The target was a bacterial [ribosomal protein bS18]-alanine N-acetyltransferase.

Target sequence: MELITGVRPMIGKDIEEVARLERVCFSEYWSENLIRSGLDSRLDTYFVYQDHDRILGYSIIRVLADEGEIQRIAVYPNYRRQGIARKLMDAMVSFSKTRGVRAIALEVRESNEGARKLYESYGFRQEAVRKGYYHSPQEDAVIMWNREI

Starting nanobody, numbered sequentially rather than by an antibody scheme: QVQLQESGGGLVQAGGSLRLSCAASGRTSSLEEYGWFRKAPGKEREFVAAILPLFDFAYYADSVKGRFAFSRDNAKNTVYLQMNSLKPEDTAVYYCVAIRRFTADIDDPDEYEYWGQGTQVTVSS

Computed backbone of the complex, before any changes:
Amino acid sequence: MELITGVRPMIGKDIEEVARLERVCFSEYWSENLIRSGLDSRLDTYFVYQDHDRILGYSIIRVLADEGEIQRIAVYPNYRRQGIARKLMDAMVSFSKTRGVRAIALEVRESNEGARKLYESYGFRQEAVRKGYYHSPQEDAVIMWNREI
Amino acid sequence: QVQLQESGGGLVQAGGSLRLSCAASGRTSSLEEYGWFRKAPGKEREFVAAILPLFDFAYYADSVKGRFAFSRDNAKNTVYLQMNSLKPEDTAVYYCVAIRRFTADIDDPDEYEYWGQGTQVTVSS
């Protein structure tokens, strides 16, 4: 059956639309070529949230051995607070379990309270701070882990 | 390793329906993606549909969207392609395919590791 709305793995024909989403969501956005390279990676899995013919969000998880790392998660600003980020998180966590992942890590801007609360609701906890990690503007990163996947 | 066996092909009049089946055997728990390709005489192999079992999601070529439905029966390690509103242009040998790791290049036949023998579908006008 064909999904009209939901999360699915990203495919090659999604690249241009995801590149547009990147440019809206990040001051230091990833190029189309970098996104294409990531789709060829055996370690990285890309997910998109599709609503009919539109992609409204995407995420990336890297899996190496029994650990996962969330590389990216983005939702169009106008579509936030509608549960899209949670659906992307659910997909990444479920995928990780099928691959034998036992712990997942991520980095997030210290000031991003909404994202930190979302991650806390998924069992992530702060374990470290990396000073000056982000740019435009410069900001510390909080390193968060869920060690009970 | 993995063997794929198609069935359900045949001759049908335009506007008719057929249901193709593909039974997988061997180490099927390692498979992350199933697909269907077709080959008509004088044409290259053409992507028809792919399904990702873990996500219960199917992708379709534009030429078949709305007419074909891809599904599976987990208990039997079998995938199905329901083909409705068939047209003479759908005449081809249909191949079931599978791969152990999902590929974002779903329409590239060289990405698929396992191929069935093919089943002929002929749609008469």

Every structure and outcome here reflects a computed view of the interface, and none was measured in a laboratory.

The first design put valine in place of Ala58 and aspartate in place of Tyr59, both in the binder's CDR2, and was predicted to diminish binding. Tyr59 had rested against the target's Arg8 and Ile11 and hydrogen-bonded to the backbone of its Pro9, while Ala58 only grazed its Met1. The variant could not be placed reliably on the target. Trading a broad ring for a short, charged side chain was a likely cost, although the two mutations were not separated.

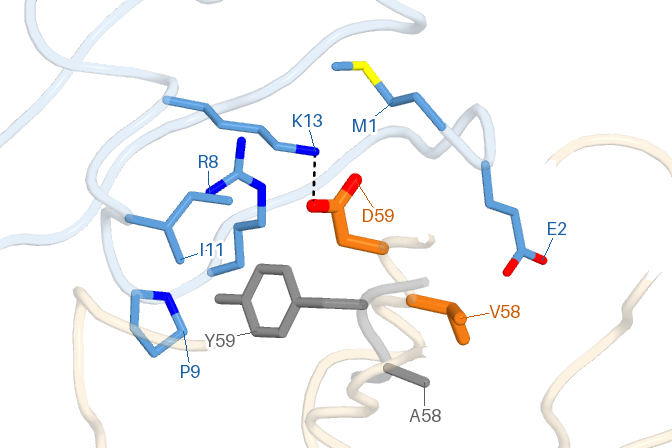
Aspartate in place of Tyr59 and valine in place of Ala58 near target Met1, Arg8, Pro9 and Ile11, with old side chains gray, new ones orange and target residues blue. The close-ups each come from a single predicted structure, whose polar contacts are dashed; some don't hold up in repeat predictions, and the text doesn't count them.

Asparagine in place of Asp56, in CDR2, left predicted binding about the same. Either side chain only brushed the target's Met1, which suggested that the negative charge here contributed little. The starting nanobody remained the best design so far.

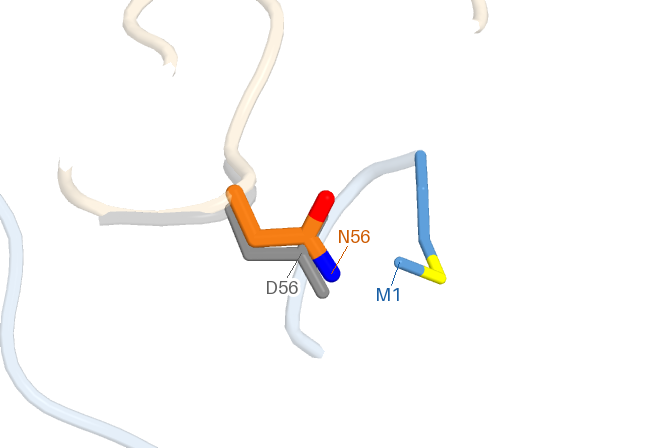
Asparagine in place of Asp56, beside target Met1.

Tyrosine in place of Asp56, together with lysine in place of Asp105 in CDR3, was expected to hurt. Asp105 had sat near the target's Asp40, an unfavorable pairing of like charges that lysine could in principle have turned into an attraction. Instead, the modelled complex became uncertain. The earlier contacts did not explain the loss, and neither mutation was kept.

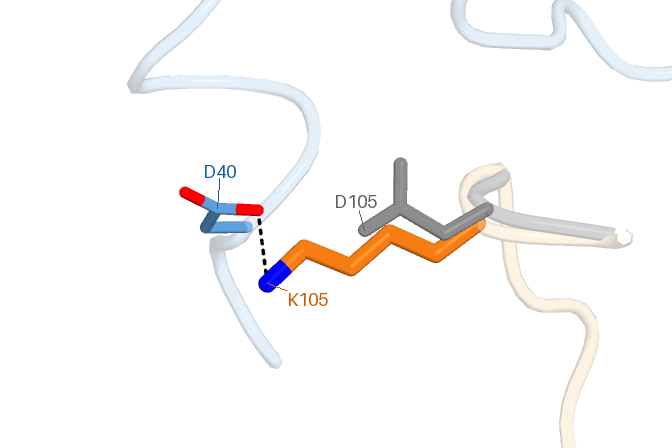
Lysine in place of Asp105, beside target Asp40.

With tryptophan in place of Phe102 and methionine in place of Ala104, both in CDR3, the next design was predicted to impair binding. Phe102 had lain against the target's Pro9 and Ile11. Ala104 had fitted against the target's Ile11 and Leu39, with a hydrogen bond between its own backbone and that of target Gly12. No dependable arrangement emerged for the variant. Both replacements were hydrophobic but larger, so crowding of this close-fitting loop was a plausible cause.

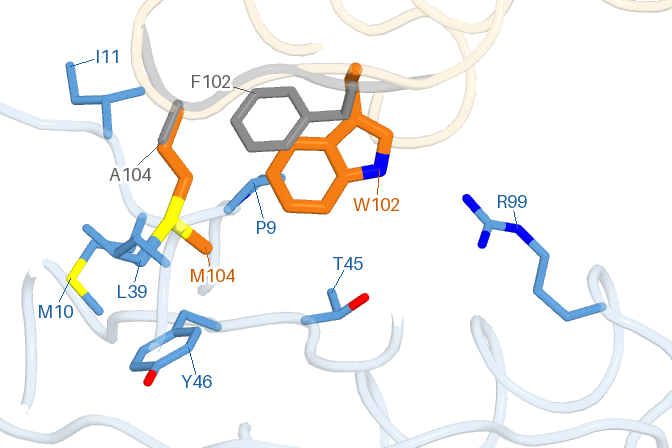
Tryptophan in place of Phe102 and methionine in place of Ala104, near target Pro9, Ile11, Leu39 and Thr45.

Glutamate in place of Asp56, isoleucine in place of Phe102 and glycine in place of Asp105 were together expected to hurt. The binder's position became unclear, so no new contacts could be read. Glycine removed the charge near target Asp40 but may have loosened CDR3, while isoleucine lacked the flat ring that had met target Pro9 and Ile11. The conservative change at peripheral position 56 seemed a less likely cause.

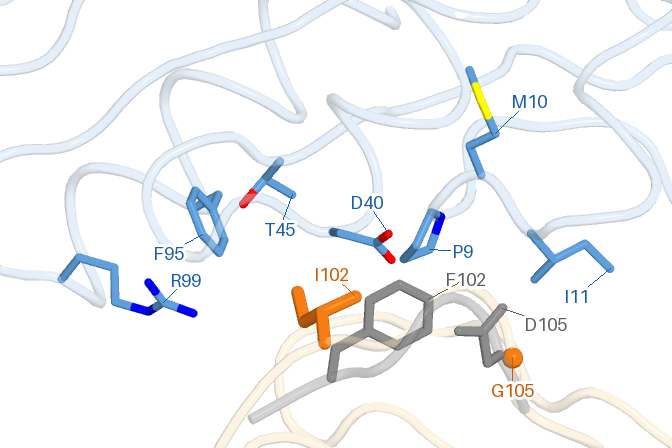
Isoleucine in place of Phe102 and glycine in place of Asp105, near target Pro9, Ile11, Asp40 and Phe95.

Prolines in place of Ala104 and Ile106, in CDR3, were predicted to improve binding. Pro104 kept the backbone hydrogen bond to target Gly12 and the contact with Leu39, though no longer the one with Ile11. Pro106 met that target isoleucine as its predecessor had. Elsewhere, the binder's Phe55 reached target Val7 and Arg8, and its Tyr59 gained a hydrogen bond to Arg8. The binder's Asp105 no longer sat close to target Asp40, while its Leu54 lost touch with target Thr98.

Proline restricts the backbone, so the pair may have held the loop in a shape suited to this surface, though neither could be credited alone. This became the best design so far, and both prolines were carried forward.

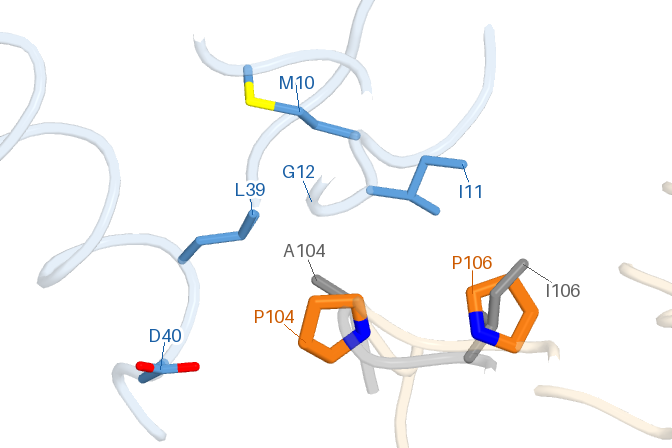
Prolines in place of Ala104 and Ile106, near target Ile11, Gly12, Leu39 and Asp40.

Arginine in place of Leu52, threonine in place of Phe55 and arginine in place of Ala58, all in CDR2, were predicted to diminish binding sharply. Leu52 had touched target Pro9, and Phe55 had covered target Val7, Arg8, Pro9 and Phe47, whereas Ala58 only skimmed target Glu2. The variant had no trustworthy placement. It probably suffered from losing hydrophobic cover around Pro9, and perhaps from bringing positive charges toward the target's Arg8.

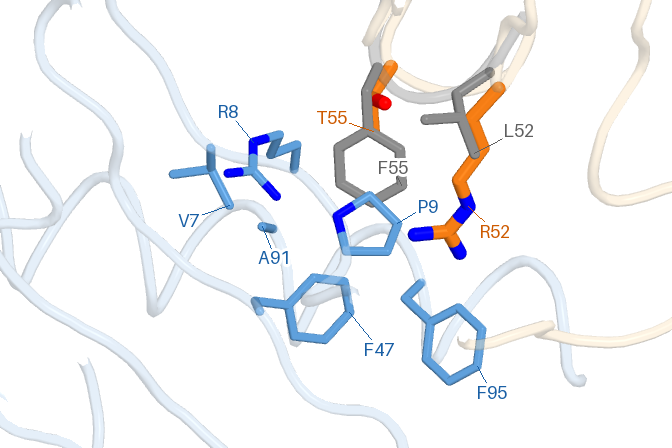
Threonine in place of Phe55 and arginine in place of Leu52, laid onto the earlier design's pose near target Val7, Arg8, Pro9 and Phe47.

Another design combined arginine in place of Tyr59, tyrosine in place of Phe102 and isoleucine in place of Thr103, and was expected to hurt badly. In the best design so far, Tyr59 lay against target Arg8 and Ile11, Phe102 sat among target Pro9, Thr45 and Phe95, and Thr103 hardly reached Ile11. After the mutations, the prediction did not settle on a complex. Arginine could have been repelled by the target's Arg8, and the added hydroxyl at 102 may have been costly to bury in largely nonpolar surroundings.

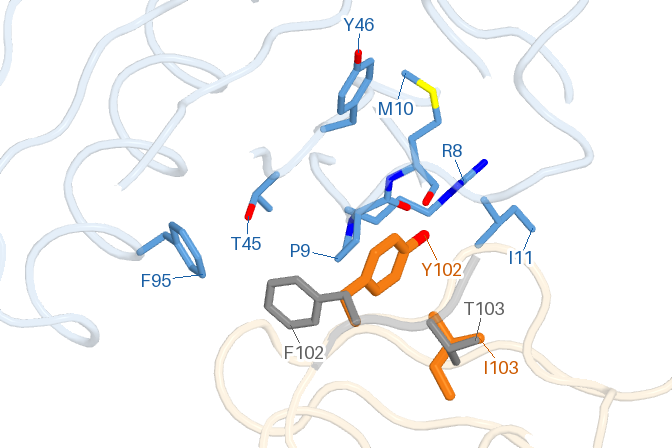
Tyrosine in place of Phe102 and isoleucine in place of Thr103, overlaid on the earlier design's pose near target Pro9, Ile11, Thr45 and Phe95.

Serine in place of Leu54, isoleucine in place of Tyr59 and arginine in place of Phe102 were predicted to impair binding severely. Leu54 had no consistent partner at this stage, which pointed toward the lost rings as the larger problem. Isoleucine could not reproduce Tyr59's hydrogen bond to target Arg8, and arginine would have put a charge between target Pro9 and Phe95. These remained inferences, because the variant's own interface was too uncertain to inspect.

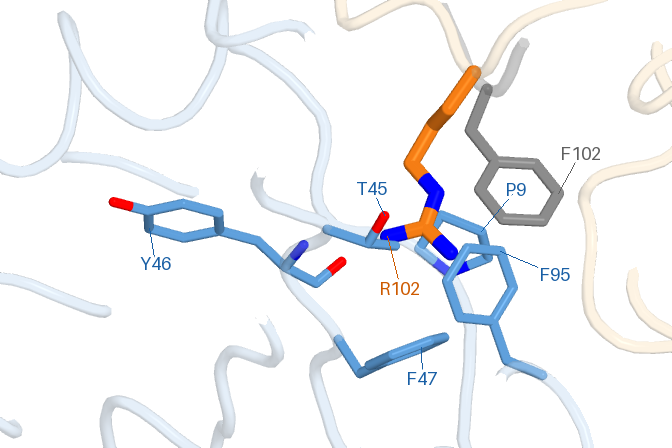
Arginine in place of Phe102, laid onto the earlier design's pose near target Pro9, Thr45, Phe47 and Phe95.

Tyrosine in place of Phe102, paired with alanine in place of Pro104, was expected to hurt considerably. The contacts of Phe102 with target Pro9, Thr45 and Phe95, and of Pro104 with target Gly12 and Leu39, gave way to an ill-defined complex. Alanine at 104 had supported the Gly12 hydrogen bond in the starting nanobody, so suspicion fell again on the tyrosine hydroxyl. Losing the proline's restraint could also have contributed.

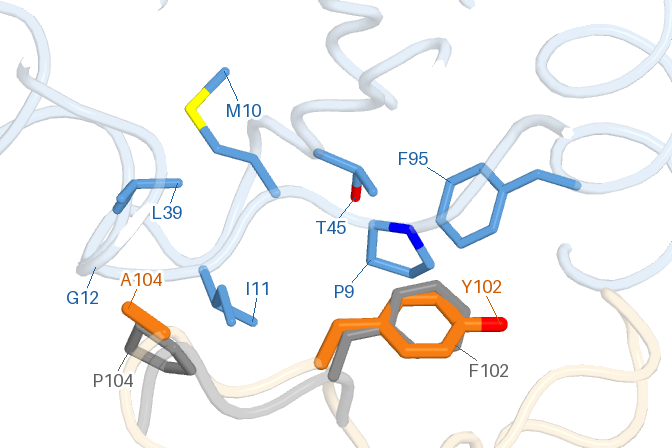
Alanine in place of Pro104 and tyrosine in place of Phe102, near target Pro9, Gly12, Leu39 and Phe95.

Putting phenylalanine in place of Leu52 and tyrosine in place of Pro106 was predicted to diminish binding. Both new rings kept the old partners, target Pro9 for position 52 and target Ile11 for position 106. The binder even added contacts, with Glu32 touching target Phe95 and hydrogen-bonding to Thr98, and Phe55 reaching target Ala91. The contacts therefore did not explain the decline. A less constrained CDR3 was one possibility, and the design with both prolines stayed the best so far.

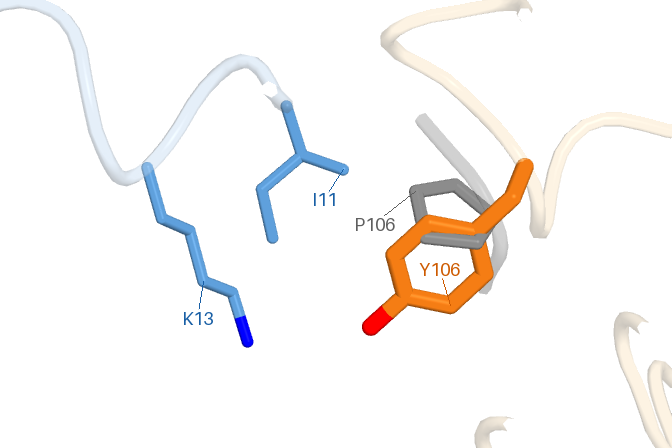
Tyrosine in place of Pro106, beside target Ile11 and Lys13.

A design with serine in place of Phe55 and leucines in place of Ala58 and Phe102 was predicted to impair binding greatly. The two phenylalanines had shared target Pro9, with Phe55 also reaching target Phe47 and Phe102 reaching target Phe95, while Ala58 was marginal. No reliable binding geometry remained. Serine offered almost none of a ring's hydrophobic surface, and leucine, though nonpolar, had a different shape, so either substitution could have undermined this patch.

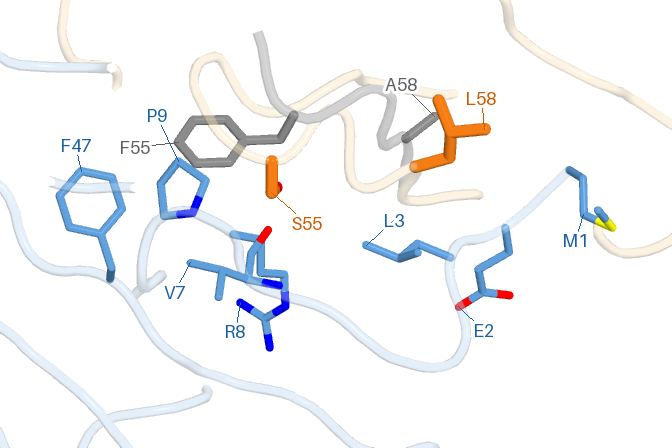
Serine in place of Phe55 and leucine in place of Ala58, overlaid on the earlier design's pose near target Glu2, Arg8, Pro9 and Phe47.

Tyrosine in place of Leu52, in CDR2, was predicted to boost binding substantially. Where leucine had met only the target's Pro9, tyrosine lay against both Arg8 and Pro9. Its neighbors adjusted as well. The binder's Leu54 gained the target's helical residues Ser94 and Thr98, and its Phe55 exchanged target Val7 and Arg8 for Ala91. Tyr59 lost its hydrogen bond to Arg8 but stayed in contact with it.

As the only mutation, tyrosine accounted for the gain. A ring with a polar tip plausibly suited a site where a proline adjoined an arginine. Phenylalanine here had reached only Pro9, but it had come with a mutation at 106, so the value of the hydroxyl itself was not isolated. Tyr52 joined the two prolines in the best design so far.

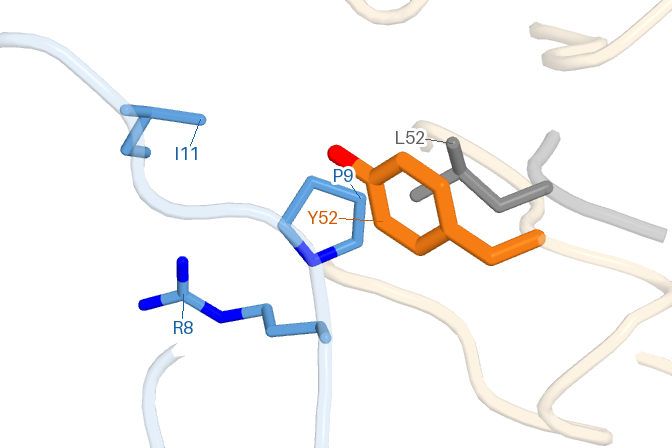
Tyrosine in place of Leu52, near target Arg8, Pro9 and Ile11.

Tyrosine in place of Phe55, isoleucine in place of Phe57 and lysine in place of Tyr59 were expected to hurt a great deal. Phe55 had occupied a nonpolar site formed by target Pro9, Phe47 and Ala91. Phe57 had spread across target Ile4, Thr5, Gly6, Arg8 and Gln50, and Tyr59 had bridged target Arg8 and Ile11. The variant could not be positioned with any certainty. A buried hydroxyl at 55, reduced surface at 57 and a positive charge near Arg8 were all credible causes, and none of these mutations was kept.

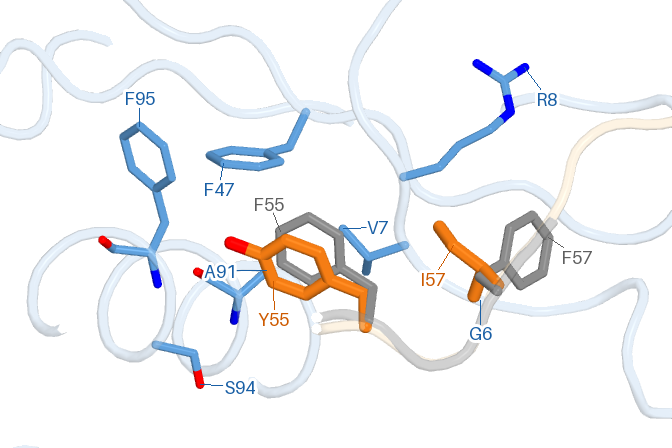
Tyrosine in place of Phe55 and isoleucine in place of Phe57, laid onto the earlier design's pose near target Gly6, Arg8, Phe47 and Ala91.

Glutamine in place of Glu33 in CDR1, glycine in place of Ala58 in CDR2 and aspartate in place of Glu113 in CDR3 were together expected to help. None of the original residues had a persistent contact with the target. Afterward, Gly58 just grazed target Ile4, positions 33 and 113 still had no regular partner, and the binder's Phe57 lost target Thr5. These small shifts did not explain the gain, which may have arisen indirectly from loop shape or reduced negative charge. All three mutations were kept.

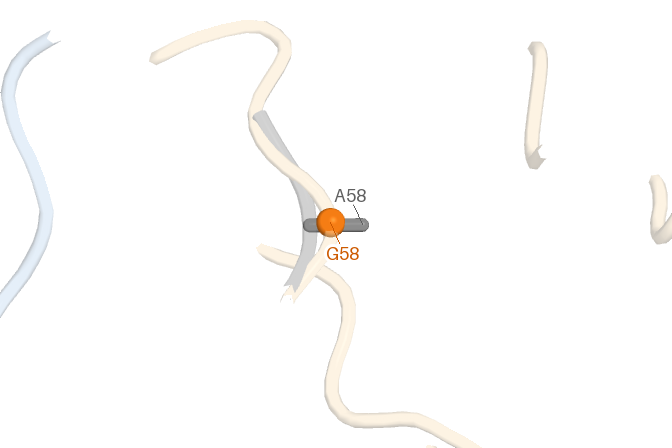
Glycine in place of Ala58, with no target residue close enough to be drawn.

That design was the best overall, with a confidently modelled interface and predicted binding far better than at the start. It carried the new residues Gln33, Tyr52, Gly58, Pro104, Pro106 and Asp113.

Its sequence: QVQLQESGGGLVQAGGSLRLSCAASGRTSSLEQYGWFRKAPGKEREFVAAIYPLFDFGYYADSVKGRFAFSRDNAKNTVYLQMNSLKPEDTAVYYCVAIRRFTPDPDDPDEYDYWGQGTQVTVSS

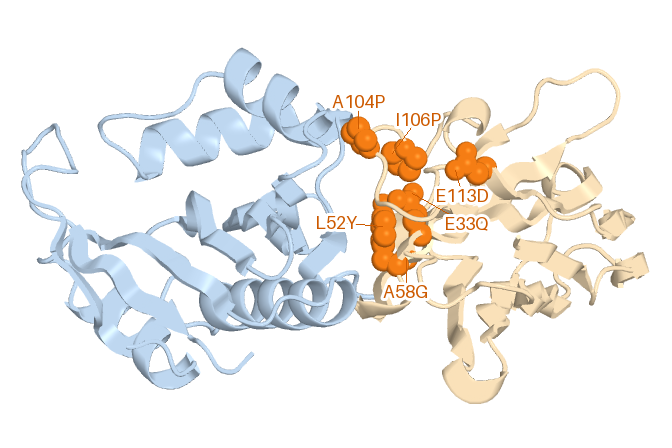
The whole final complex, with the target pale blue, the binder pale orange and side chains that differ from the start as orange spheres.

The predictions favored a binder that surrounded the target's Arg8, Pro9 and Ile11 with aromatic side chains. The binder's Tyr52, over Arg8 and Pro9, had the clearest individual support. Its Phe55 and Phe102 supplied nonpolar rings between Pro9 and the target's Phe47 and Phe95, respectively, while its Phe57 and Tyr59 flanked Arg8. In CDR3, the predictions favored prolines at 104 and 106 as a pair, against target Leu39 and Ile11, with the backbone hydrogen bond to Gly12 preserved. Around this core, the binder's hydrophobic Leu54 met target Ser94, Phe95 and Thr98, and its framework Tyr60 met target Ile4. Its acidic Glu32 and Asp107 formed salt bridges with target Arg99 and Lys13, respectively, although positions 32, 60 and 107 were never varied.

The predictions disfavored every design that replaced the binder's Phe55, Phe57, Tyr59 or Phe102, even with tyrosine for phenylalanine. They also disfavored designs with a positive charge at 52 or 59, or a bulkier side chain at 104 or 106. All of those mutations came in combinations, so the warnings applied more firmly to the groups than to any one position. Replacing Asp105 to remove its charge near target Asp40 brought no predicted benefit in either combination tried, while binder positions 56 and 58 tolerated asparagine and glycine, respectively.